A minibinder against Sphingomonas phytoene synthase

The starting design was a 90-residue minibinder, with helices and a long loop set against a mostly helical patch of Sphingomonas phytoene synthase. All structures and changes in binding described here came from computation, not experiment.

Target: MGWCGHLTAVSGSQSLSSPSRVFAWCGARFVGTGVDTLFALDRQLGNIVRTTEQPIVGQMRLTWWYEALEKLDHAPPPAQPLLQALAGHIGKGRVAGRDLAMMTEGWEALLDHERANADMLTQFAHLRGATLFRAAAALLGEDDPQVAQAGALWAFADLAANVSQDAIRQQAITAALDLADPVFRARWHGARPFGALAVDAYMAAAGRGVADGPRRAARVVQFRMIGR

Starting binder: MSEEEKNLSEKEKKLAKVFDRLAEKFAGEEVPDGFSKKDGPKGQFERMKAGLKSGDLKERMRIFLRKNKERLKELLNSELAKVLDEFFKD

Binder F26, F45 and F64 lay against a hydrophobic stretch formed by target I56, V57 and M60, while the loop covered target W64. Binder R60, K67 and R71 paired with the target's acidic E105, E108 and D112.

Round 1 made the binder mutations K37Q, S54K and R71Y. Only R71 had steady contacts, resting on target P55 and I56 and pairing with D112. The result was a large predicted loss, with no reliable placement of the binder. Tyrosine cannot form that salt bridge, which may have mattered.

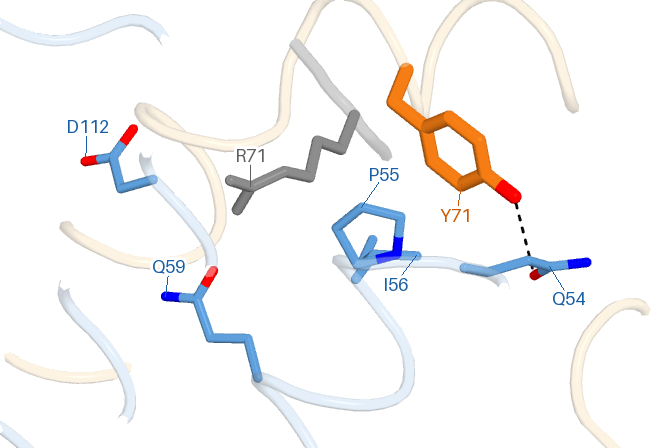
R71Y near target P55, I56 and D112, with the old side chain gray, the new one orange and target residues blue. Each close-up shows one of several predicted models, with close polar atoms joined by dashes; the text follows the consensus of the predictions, so the two can differ.

Round 2 tried E30Y, G34Y and F64L. The first two sites only grazed the target, whereas F64 lay on its I56, Q59 and M60. Predicted binding fell sharply, and the pose became uncertain. Two bulky rings, one replacing a flexible glycine, may have disturbed the loop.

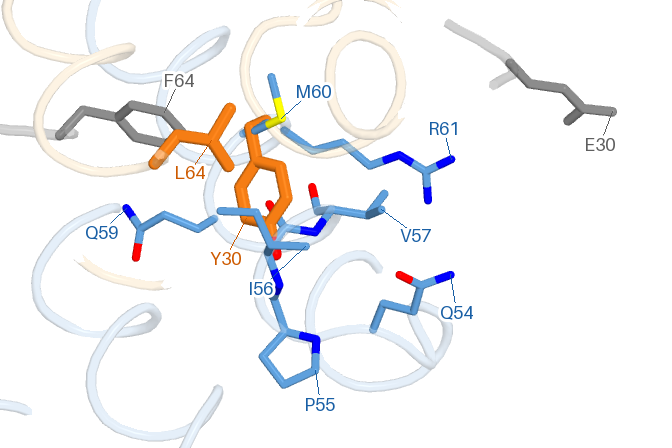
F64L and E30Y, overlaid on the earlier pose, near target I56, Q59, M60 and R61.

Round 3 combined F26H, E29A and L75M. F26 covered target I56, V57 and M60, E29 touched V57 and paired with R61, and L75 had no lasting partner. A large predicted loss followed, without a dependable pose. A more polar ring on the hydrophobic patch and the missing salt bridge were both plausible causes.

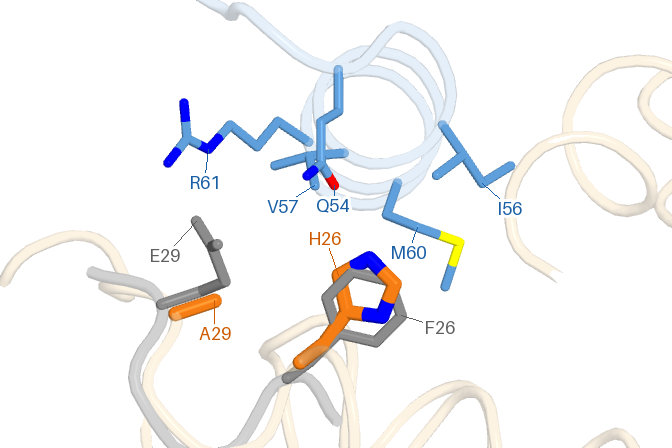
F26H and E29A near target I56, V57, M60 and R61.

Round 4 introduced E30W, G34Y and Q44M. Beside the two peripheral loop sites, binder Q44 leaned on target M60 and W64 and hydrogen-bonded to the M60 backbone. The predicted loss was large, and the binder found no convincing position. Methionine would forfeit that bond, though the loop's new aromatics could also have been responsible.

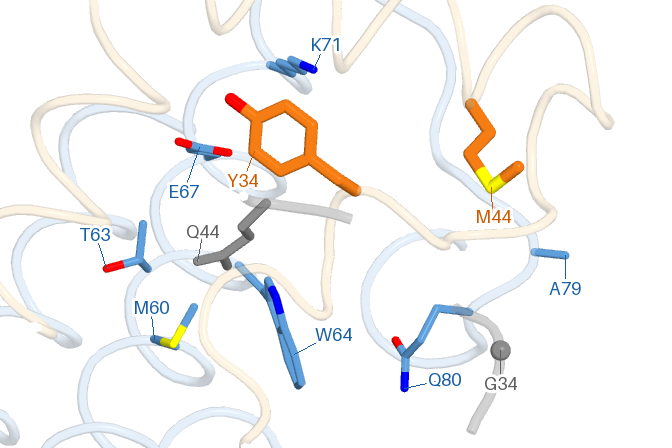
Q44M and G34Y, overlaid on the earlier pose, near target M60, W64 and Q80.

In round 5 the mutations were F26P, V31S and F45Q. Both phenylalanines touched target M60, and V31 brushed W64. This brought a large predicted loss and no trustworthy pose, probably reflecting reduced hydrophobic cover or a proline straining the binder's second helix.

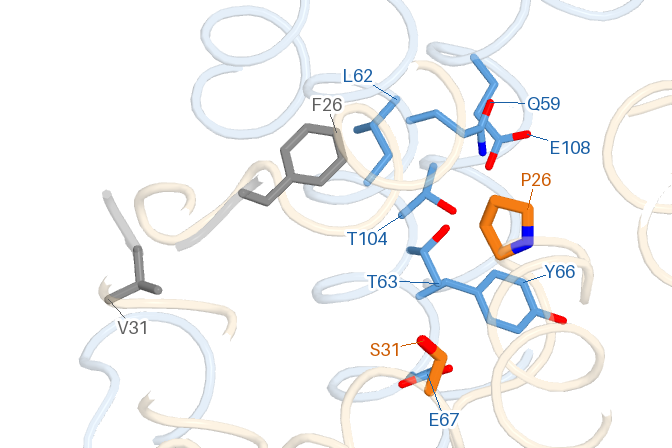
F26P and V31S, overlaid on the earlier pose, with target Q59, T63 and Y66.

Round 6 tested E29Y, G40R and K67M. E29 and K67 formed salt bridges to target R61 and E108 respectively, while G40 skimmed W64. The outcome was a predicted loss. Y29 stayed on target V57 and hydrogen-bonded to Q54, but R40 and M67 contributed little contact. Both bridges were gone and the hold on target W64 loosened, which likely outweighed the new bond.

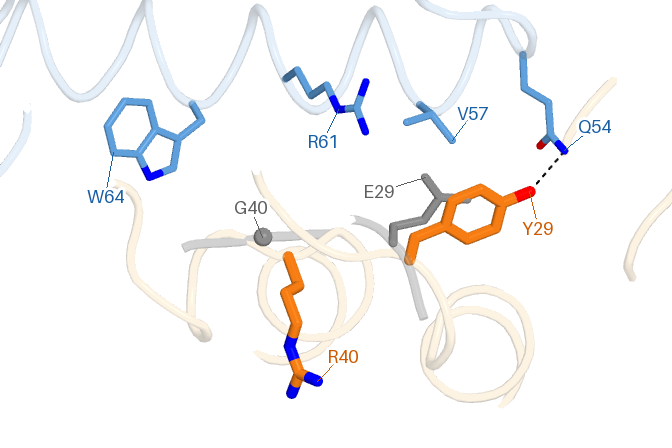
E29Y and G40R near target Q54, V57, R61 and W64.

Round 7 changed three consecutive loop residues with K37Q, K38P and D39E. Neither lysine engaged the target steadily, and D39 made a backbone hydrogen bond with target W64. A predicted gain made this the running best. All three new residues touched W64, and Q37 also met target W65, with a hydrogen bond. Binder F35 shifted from target W65, Q80 and L83 to I48 and R61. The loop seemed to fit the tryptophans better, perhaps stiffened by proline, although no mutation was isolated.

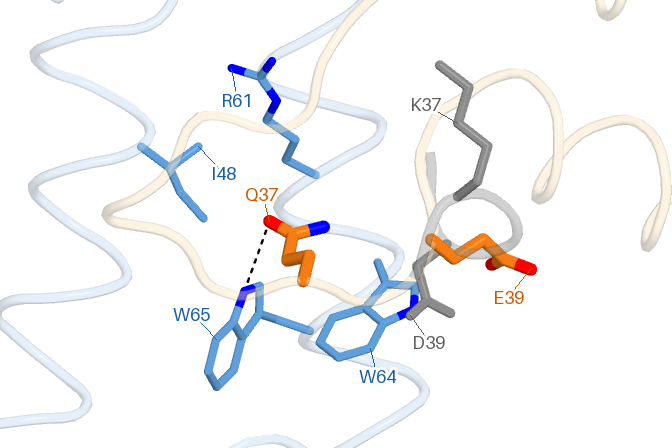
K37Q and D39E, with the old binder overlaid on the new pose, near target R61, W64 and W65.

Round 8 added P32K, K53I and F64L. P32 now rested on target R61, K53 had no steady contact, and F64 still met target I56, Q59 and M60. The combination gave a predicted gain and became the running best. L64 kept Q59 and M60, but both it and binder R71 left I56, and K32 and I53 had no regular partners. The contacts did not explain the gain. They did show that F64L, also present in round 2, could be accommodated in this background.

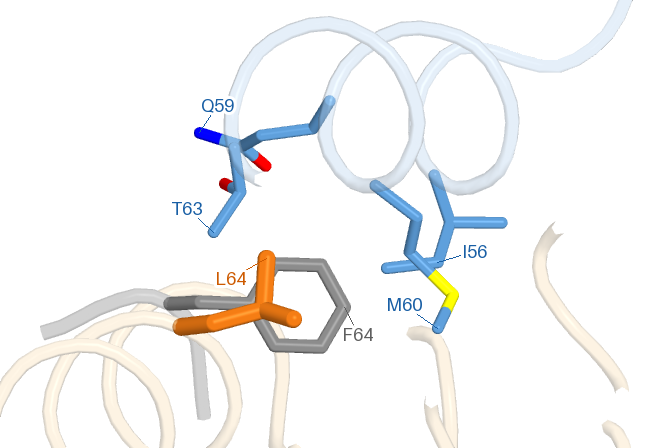
F64L near target I56, Q59, M60 and T63.

Round 9 applied E29Y, E39D and R60K. E29 held target V57 and R61, E39 touched W64, and binder R60 lay on target Y66 and E67 while bridging to E105 and E108. There was a large predicted loss. K60 preserved both bridges, but Y29 lost R61, the shorter D39 left W64, and binder Q37 lost its bond to W65. A loosened loop was a likely contributor.

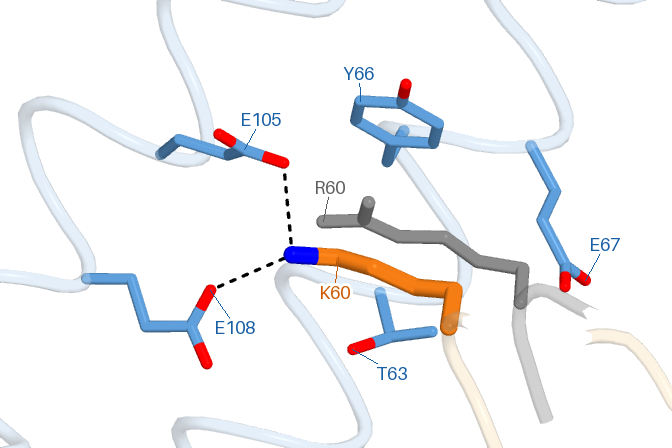
R60K near target Y66, E105 and E108.

Round 10 brought K32Y, L64Q and R71K. K32 was free of steady contacts, L64 sat on target Q59 and M60, and R71 paired with target D112, close to R115. Predicted binding dropped steeply. Y32 merely brushed target R61, Q64 stayed on M60 and hydrogen-bonded to T63 and the Q59 backbone, and K71 lost D112. Binder Q37 again lost its bond to W65. The new polar bonds apparently could not repay these losses and the cost of burying an amide.

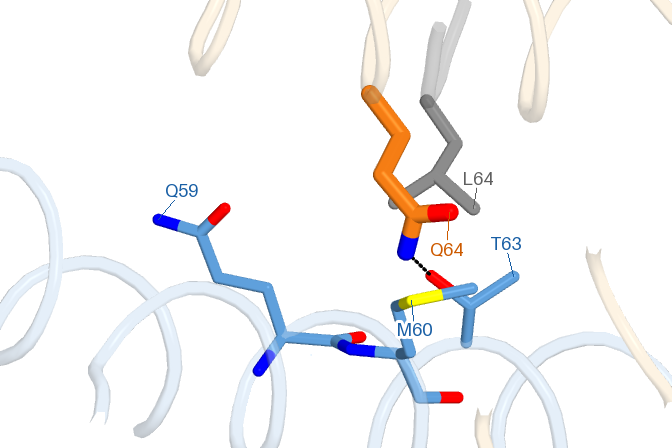
L64Q near target Q59, M60 and T63.

Round 11 comprised F35I, P38K and R47Y. F35 touched target I48 and made a backbone hydrogen bond with target Q44, P38 lay on W64 and Q80, and R47 paired with target E67. The variant showed a predicted loss. I35 and K38 disengaged, Y47 hardly reached E67, and binder Q37 lost its W64 contact and W65 bond, suggesting that the loop's contacts depended on one another.

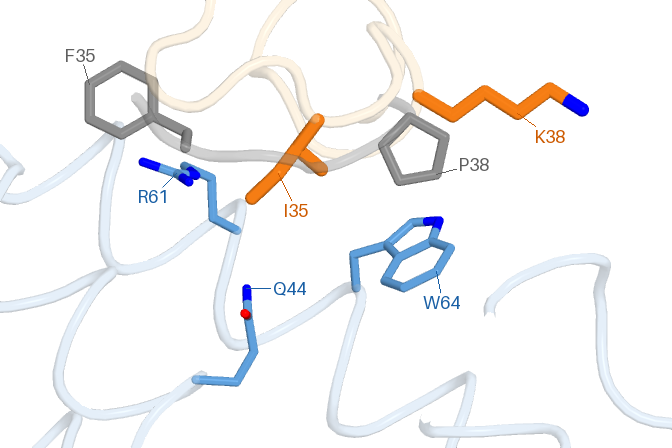
F35I and P38K, with the old binder overlaid on the new pose, near target Q44, R61 and W64.

Round 12 made E39R, P41E and R60A. E39 touched target W64, P41 touched M60, and R60 bridged to E105 and E108. A large predicted loss left the pose unresolved. Alanine could make neither bridge, and glutamate probably suited M60 poorly.

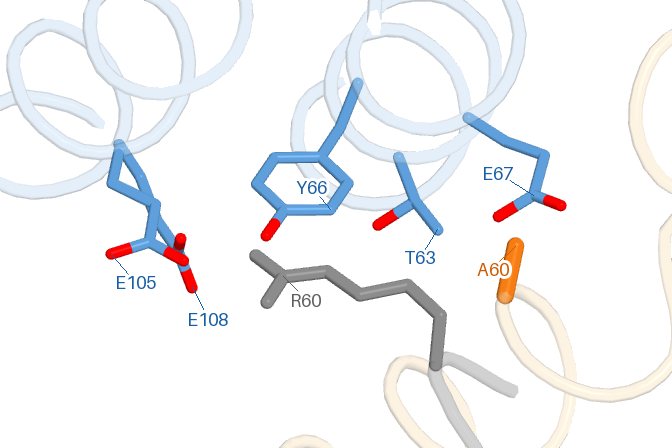
R60A near target Y66, E105 and E108.

Round 13 tried F35A, Q37E and Q44I. F35 held target Q44 and I48, Q37 met R61, W64 and W65, and binder Q44 bonded to the M60 backbone. The predicted loss was large despite new contacts. E37 gained a salt bridge to target R61, A35 made a backbone bond with Q80, and I44 touched M60, R61 and W64. The costs may have been the lost I48 packing, the missing M60 bond and binder P41 leaving M60.

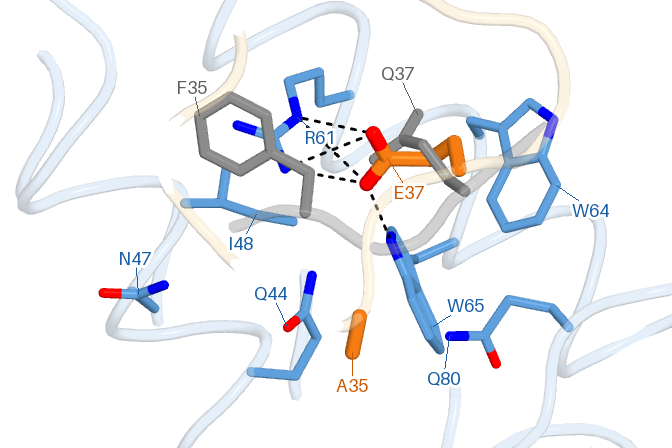
Q37E and F35A near target I48, R61, W65 and Q80.

Round 14 combined E39I, P41A and F45M, at one residue touching target W64 and two touching M60. It produced a large predicted loss and no credible pose. All three replacements were nonpolar, so shape may have mattered beyond hydrophobicity.

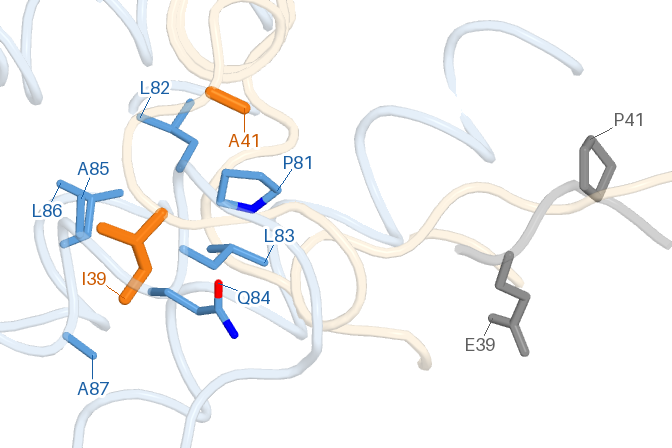
E39I and P41A, overlaid on the earlier pose, with target P81, L83 and Q84.

Round 15 tested F26W, R60H and K67T. F26 lay on target I56 and V57, while R60 and K67 served the E105 and E108 pair. Predicted binding suffered a large loss, with no secure placement. Shorter, largely uncharged side chains would struggle to pair with those glutamates, and tryptophan may have been too bulky.

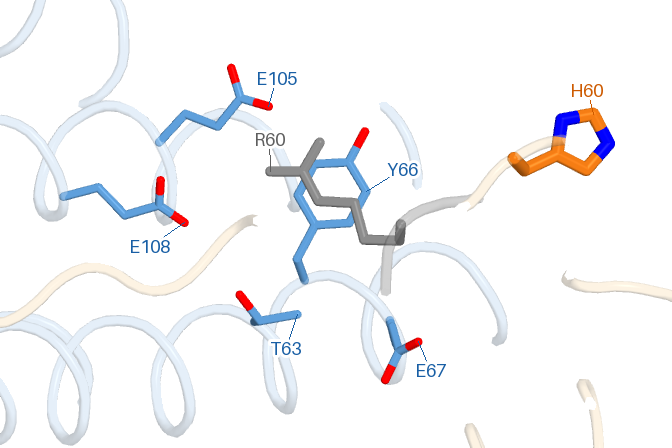
R60H near target Y66, E105 and E108.

The best design overall came from round 8 and carried P32K, K37Q, K38P, D39E, K53I and F64L. It showed a large predicted gain over the start, with a confidently modelled interface.

Final binder: MSEEEKNLSEKEKKLAKVFDRLAEKFAGEEVKDGFSQPEGPKGQFERMKAGLISGDLKERMRILLRKNKERLKELLNSELAKVLDEFFKD

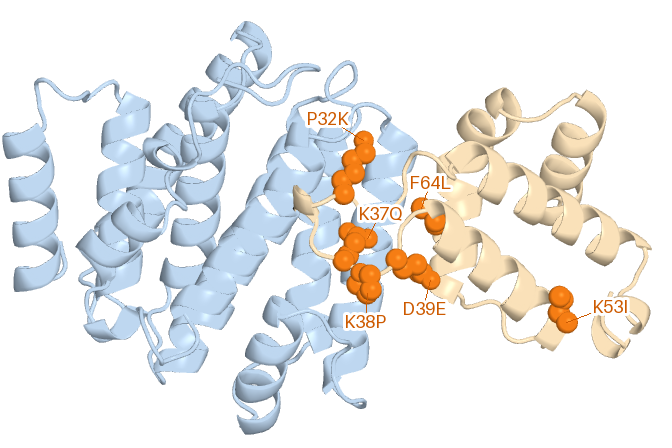
The final complex, with the target pale blue, the binder pale orange and mutated side chains as orange spheres.

Because mutations came in threes, individual preferences remained inferences. The predictions favored well-fitting nonpolar side chains over target I56, V57 and M60, supplied by binder F26, P41, F45, L64 and L72, with binder Q44 bonding to the M60 backbone. They favored binder F35 on target I48 and a Q37, P38, E39 loop around target W64 and W65. They also favored complementary charges, with binder E29 facing target R61, and long basic residues R47, R60, K67 and R71 facing target E67, E105, E108 and D112. The combinations to avoid were those that broke these salt bridges, put polar groups on the hydrophobic patch, or loaded the loop with new aromatic rings.